Interviewer: A histidine with arginines close by marks the site on our target, the phosphohistidine phosphatase SixA from Leptonema illini.

The target sequence is: MKLVLMRHAEAVEVPEKGERALTAKGHRDAEKMGRMLRSSGWQWTEVRSSPVLRARQTAEHIAPLLHTQHRIDPLLQPGVTPEQFLGGLDGLVQSSAQLCIFHMPDIAYVASRLLGIESSHLFFSPGSALAVNMASRGGECIQIFQYQPDFIG

The starting design, an 89-residue minibinder, is: SEQKDYERRLVKAVKEGDAEEAKKLADEVGKKGINISSDVKDFLREVAQKKLHEALQTKKNIKSRALLMKAVAKITGDKIMEKIAKKYI

How do they meet?

Designer: None of these binders has been made or assayed, so structures and outcomes alike are predictions. The binder's helix 3 runs across the site, from the target's R7, R20 and R54 past P105 to F123. Helices 1 and 5 add contacts alongside it.

Interviewer: The first step is E16K, at a glutamate in the binder's helix 1 that has no lasting contact with the target. What happens?

Designer: Predicted binding is stronger, and this becomes the parent sequence, the one on which further swaps are made. The lysine finds no steady partner either, so the contacts don't explain the gain.

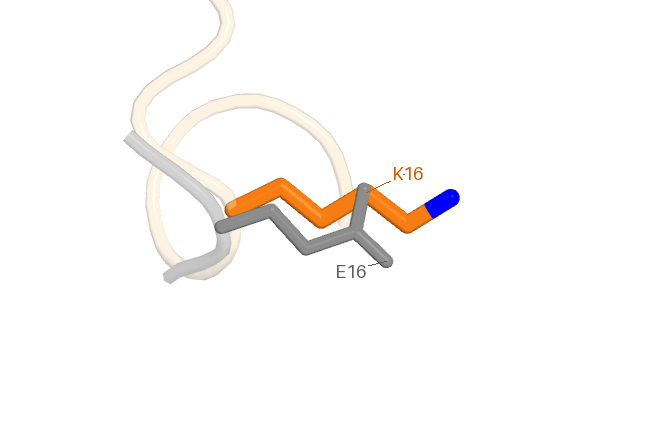
E16K, with the old side chain gray and the new one orange; target residues, blue in other close-ups, are too distant to appear. These views use one predicted model apiece and draw its polar contacts as dashes; the text counts only contacts that most of the models share.

Interviewer: What about M81F in helix 5, where the methionine only grazes the target's P105 and Y109?

Designer: It is predicted to be very damaging. The ring rests on target P105, while binder D78 stops packing against target Y109. A rigid ring may crowd a space that suits flexible methionine.

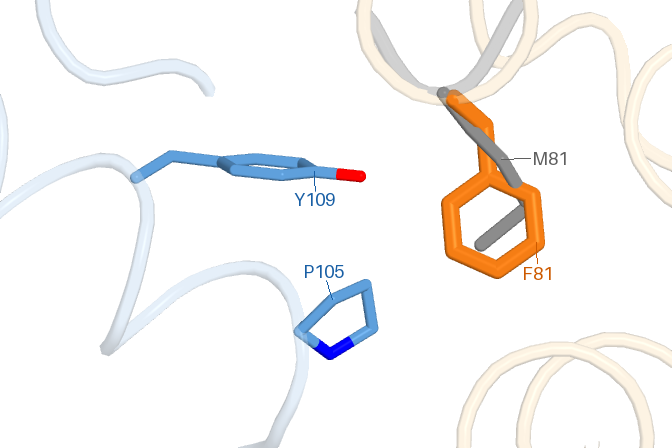
M81F beside target P105 and Y109.

Interviewer: Binder F43, in helix 3, lies against target E13 and V14. How does F43H fare?

Designer: That swap is expected to reduce affinity. Histidine still touches E13 but loses V14, plausibly because a smaller, more polar ring covers valine less well.

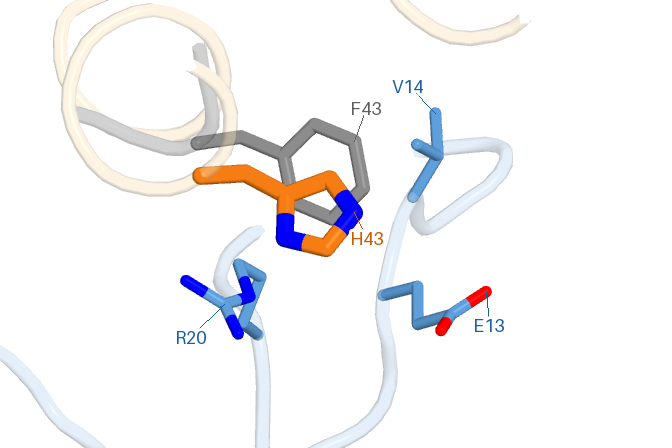
F43H with target E13, V14 and R20.

Interviewer: Next come K50Q in helix 3 and I80V and I84M in helix 5. The lysine leans on target F123, and both isoleucines on target Y109.

Designer: Predicted binding is much weaker. Q50 and V80 keep those partners, M84 moves to target S120, and binder R8 gains a salt bridge to target E16. Thinner packing around Y109 could be responsible, but the swaps can't be judged separately.

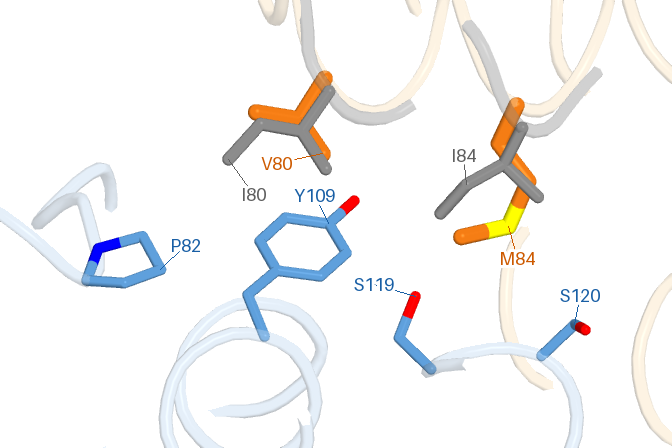
I84M and I80V near target P82, Y109, S119 and S120.

Interviewer: In helix 3, binder E46 forms salt bridges with target R7 and R20, and L56 touches target S120. What do E46D and L56I do together?

Designer: They are predicted to be damaging. I56 still meets S120, but D46 pairs only with R7. Aspartate has the same charge and is probably too short to span the arginines, though L56I may contribute.

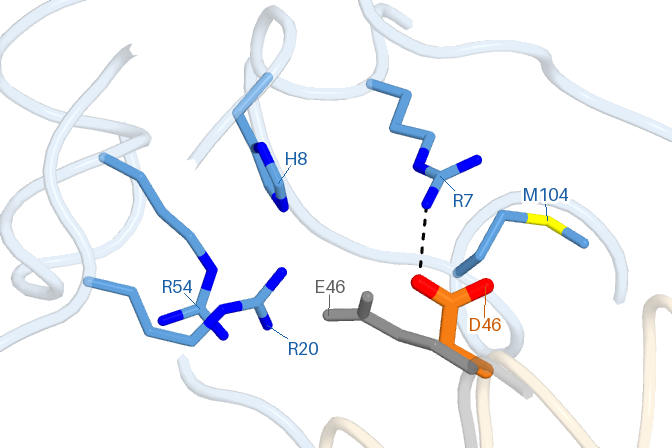
E46D among target R7, H8, R20, R54 and M104.

Interviewer: And E46L alone, replacing that partner of target R7 and R20 with leucine?

Designer: It is expected to reduce affinity sharply, and the binder can no longer be placed reliably on the target. Leucine presumably leaves the clustered arginines without a countercharge.

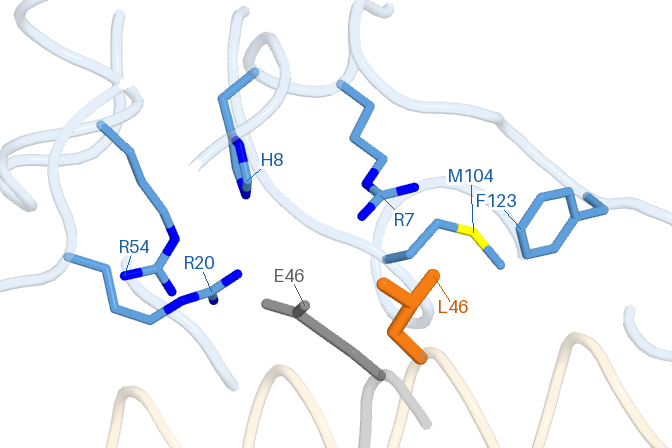
E46L with target R7, H8, R20, R54, M104 and F123.

Interviewer: Take F43W with D78K. The phenylalanine covers target E13 and V14. The aspartate, in a binder loop, packs against and hydrogen-bonds to target Y109, but sits near the like-charged target D106.

Designer: The pair makes predicted binding far weaker. W43 holds only V14, and K78 gives up Y109 and just brushes target G79. Any relief from charge repulsion seems outweighed by the lost contacts.

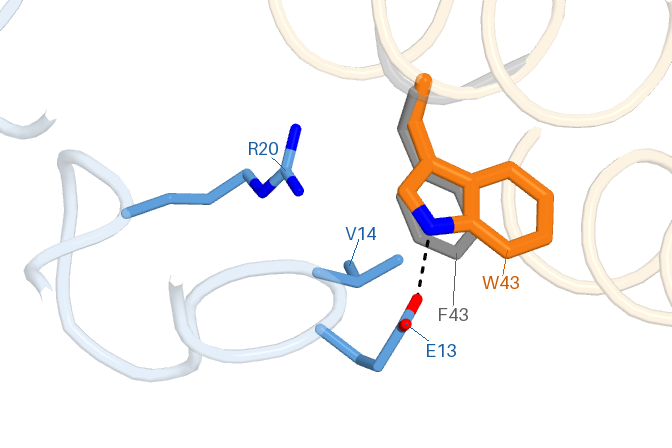
F43W beside target E13, V14 and R20.

Interviewer: E46K reverses the charge that pairs with target R7 and R20. What follows?

Designer: It is predicted to be severely damaging, and no dependable binding arrangement emerges. A lysine facing those arginines would likely be repelled.

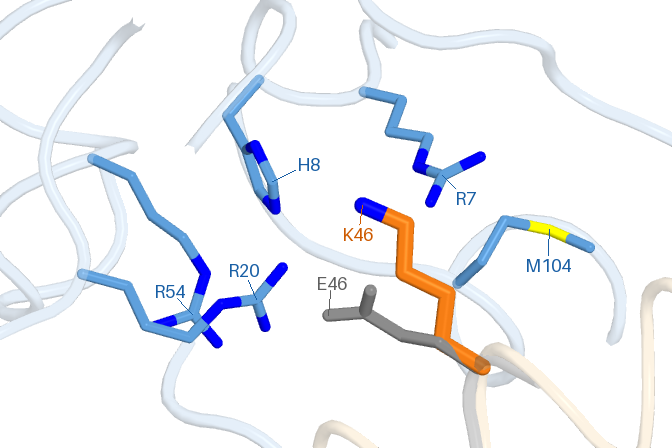
E46K laid onto the parent's pose, with target R7, H8, R20, R54 and M104.

Interviewer: How about H53V with D78I? The histidine, in helix 3, rests on target F123, and the aspartate is the one bonded to target Y109.

Designer: Predicted binding is much weaker, with a placement too uncertain to read contacts from. Losing the histidine ring, the loop's hydrogen bond or both might account for it.

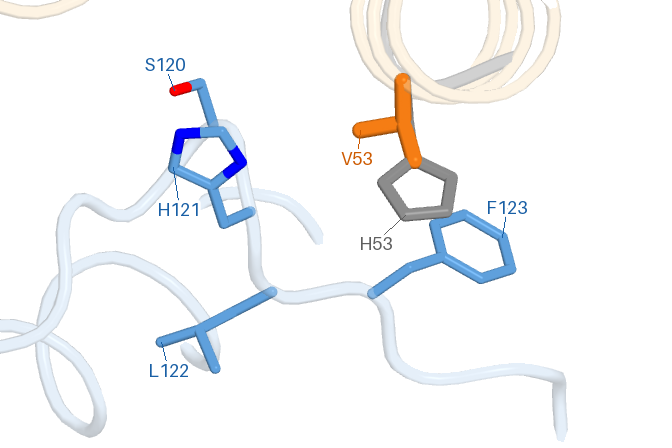
H53V laid onto the parent's pose, near target S120, H121, L122 and F123.

Interviewer: Binder R45, in helix 3, lies along target P105 and forms a salt bridge with D106. Suppose R45A comes with L56Q, at the leucine touching target S120.

Designer: That is expected to reduce affinity greatly, and the complex is left ill-defined. Alanine offers neither arginine's reach nor its charge, a likely cause, although the glutamine's share is unknown.

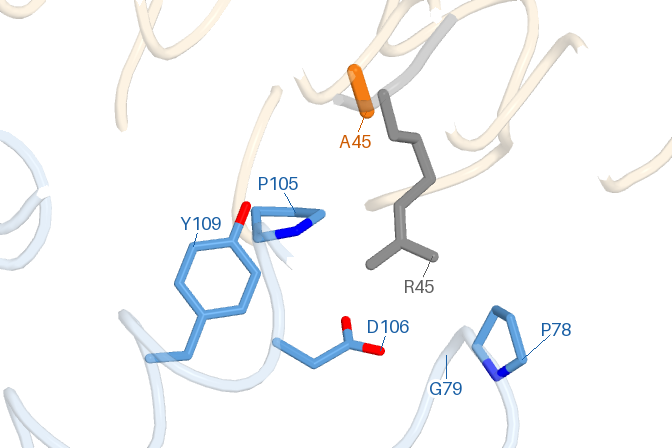
R45A with target P78, G79, P105, D106 and Y109.

Interviewer: What of R45K and K50L, where the arginine meets target P105 and D106 and the lysine meets target F123?

Designer: Predicted binding is far weaker. K45 stays on P105 and L50 on F123, but the D106 salt bridge goes, as does binder L56's contact with target S120. Positive charge alone may not replace arginine's longer reach and broad tip.

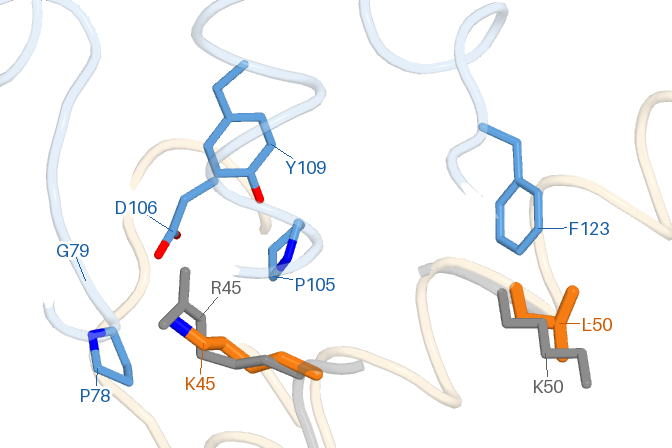
R45K and K50L near target P105, D106, Y109 and F123.

Interviewer: Now R45W, Q49E and I80F. The arginine contacts target P105 and D106, the helix 3 glutamine target M104 and P105, and the isoleucine target Y109.

Designer: The combination is predicted to be highly damaging, and it yields no trustworthy pose. Added bulk, a missing salt bridge and a charge against nonpolar surface are all possible causes.

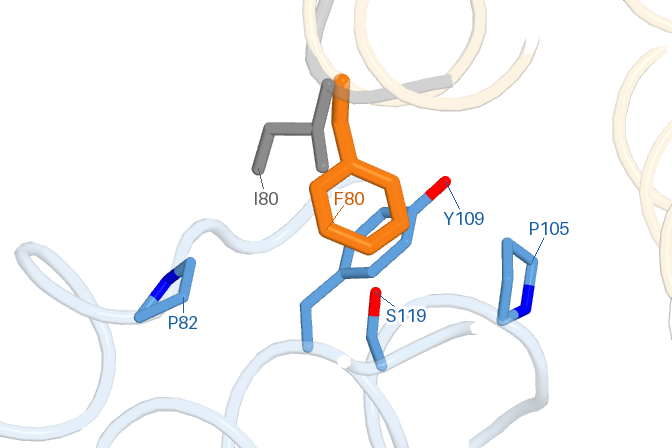
I80F laid onto the parent's pose, with target P82, P105, Y109 and S119.

Interviewer: Consider D39E and Q49V, both in helix 3. The aspartate skims target V14, while the glutamine sits on target M104 and P105.

Designer: This step is expected to enhance affinity, and both swaps join E16K in the parent sequence. E39 forms a salt bridge with target R54, V49 keeps M104 and P105, and binder M81 gains a backbone hydrogen bond with target Y109. The longer acid may help, as may a nonpolar residue on a nonpolar patch, but neither is isolated.

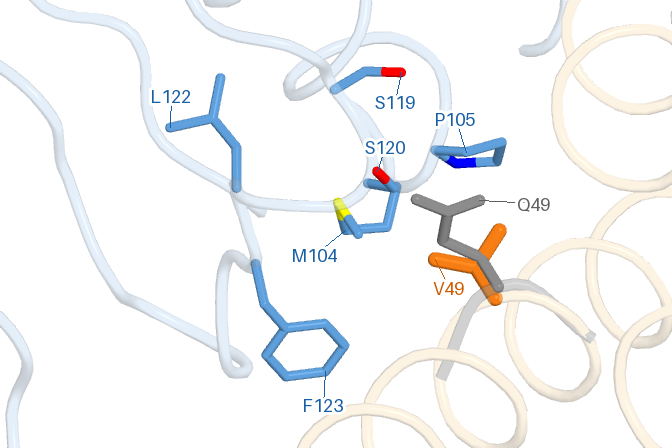
Q49V beside target M104, P105, S119, S120, L122 and F123.

Interviewer: Then E39R, F43I and K50N. The glutamate pairs with target R54, the phenylalanine covers target E13 and V14, and the lysine lies on target F123.

Designer: Together they leave predicted binding much weaker. R39 and I43 have no stable contacts, and N50 only grazes target R7 and F123. Binder I84 leaves target Y109, and binder D78 is no longer near target D106. An arginine close to R54, plus smaller side chains, may loosen helix 3.

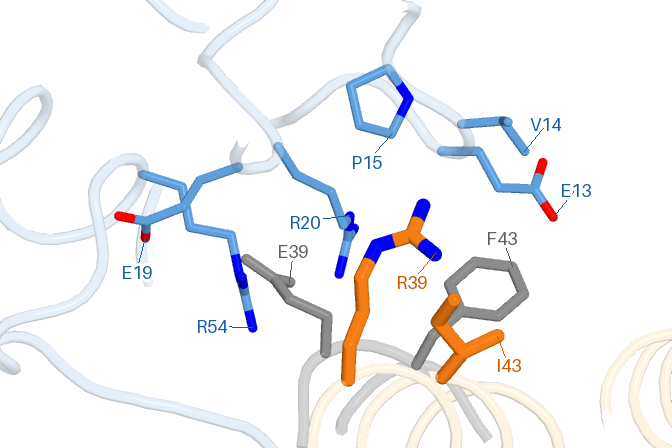
E39R and F43I with target E13, V14, R20 and R54.

Interviewer: S38D changes a helix 3 serine with no regular target partner. How does it compare?

Designer: It is predicted to be tolerated, with essentially no change, and isn't carried forward. The aspartate has no steady contact either. Binder E46 picks up a salt bridge to target R54, without evident benefit.

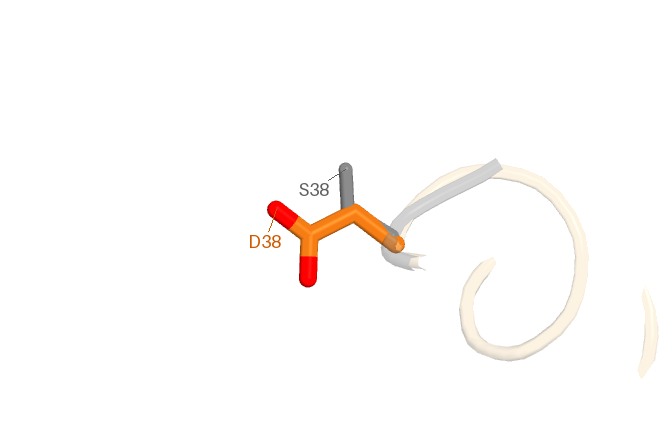
S38D, with no target residue near enough to draw.

Interviewer: What about R45Y with E46A, at the arginine on target P105 and D106 and the glutamate on target R7 and R20?

Designer: They are expected to reduce affinity steeply, and the binder's position becomes uncertain. Neither replacement is charged, so helix 3 probably loses its central electrostatic pairing.

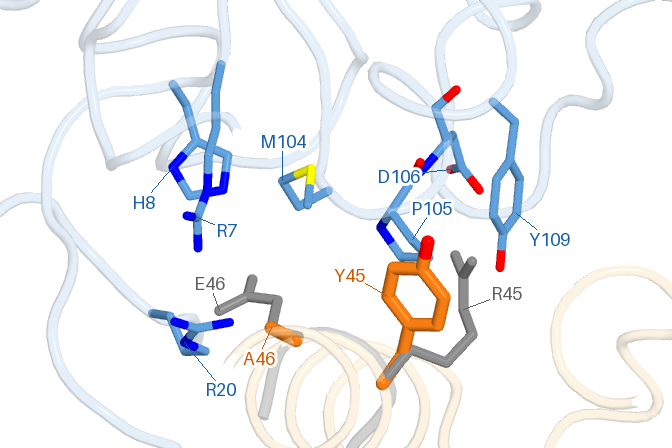
R45Y and E46A laid onto the parent's pose, with target R7, H8, R20, P105 and D106.

Interviewer: And E46Q with K87H? The glutamate bridges to target R7 and R20, and the lysine, in helix 5, to target E118.

Designer: Predicted binding is far weaker. Q46 manages a hydrogen bond to R7, and H87 has no lasting partner. Binder K15 and F43 both lose target E13, and binder E39 loses target R54. Glutamate's shape without its charge appears insufficient, in line with the other swaps there, though K87H may add to the cost.

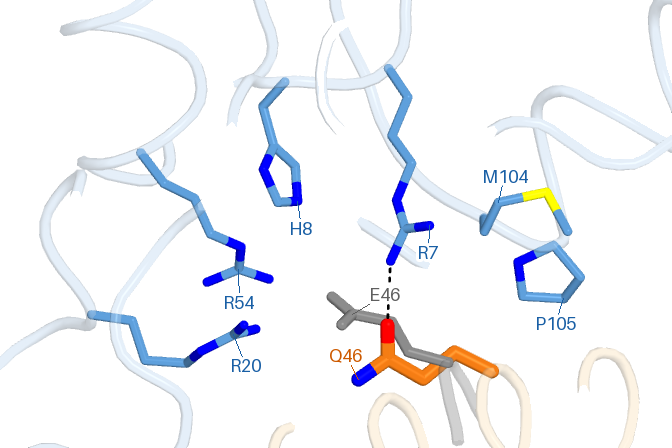
E46Q among target R7, H8, R20, R54, M104 and P105.

Interviewer: How do E39T, V49F and L56V fare? The glutamate pairs with target R54, the valine sits on target M104 and P105, and the leucine now just brushes target S120.

Designer: They are predicted to be advantageous, and all are kept. F49 retains M104 and P105 and extends to target A108, Y109 and S119. T39 trades the salt bridge for packing against target V14 and R20, while V56 lightly touches target S120 and H121. Binder H53 gains target H121, and binder M81 loses its bond to Y109. The ring filling a broad patch is a plausible reason, but the credit belongs to the set.

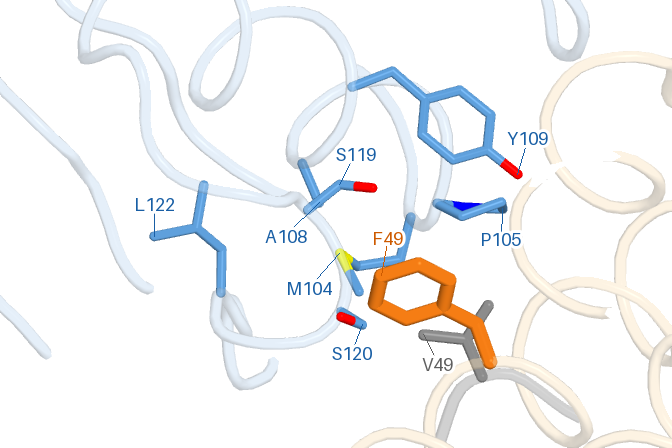
V49F with target M104, P105, A108, Y109 and S119.

Interviewer: Which design comes out best overall?

Designer: The one carrying E16K, D39T, Q49F and L56V relative to the start. Its predicted binding is far stronger than the starting design's, and its interface is modelled with confidence.

Its sequence is: SEQKDYERRLVKAVKKGDAEEAKKLADEVGKKGINISSTVKDFLREVAFKKLHEAVQTKKNIKSRALLMKAVAKITGDKIMEKIAKKYI

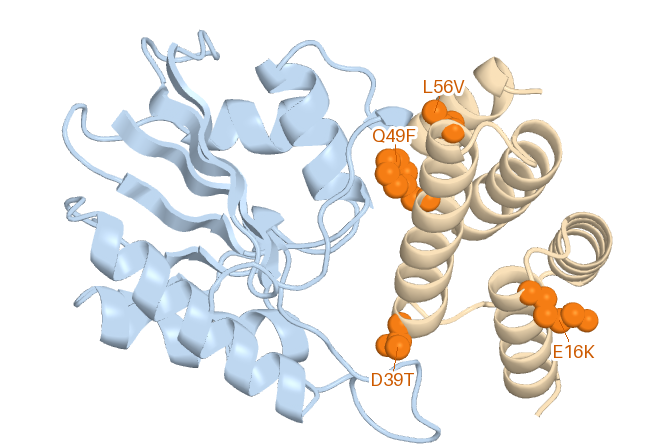
The whole final complex, with the target pale blue, the binder pale orange and side chains that differ from the start as orange spheres.

Interviewer: So what does this target want from a binder?

Designer: The predictions most clearly favor glutamate at binder position 46, facing target R7 and R20. Beside it they favor arginine at 45 for target P105 and D106, and phenylalanine at 43 for target E13 and V14. Position 49 appears to suit a nonpolar side chain, with phenylalanine reaching from target M104 to Y109. Position 39 accepts glutamate or threonine, so a salt bridge there seems optional.

They also favor keeping binder K50 and H53 on target F123, and binder D78, I80 and I84 around target Y109. That evidence, like that for positions 39, 45 and 49, comes from combined swaps and is less certain. What they disfavor is shortening, neutralizing or reversing the acid at 46, replacing R45 even with lysine, changing the ring at 43, and putting phenylalanine at 81.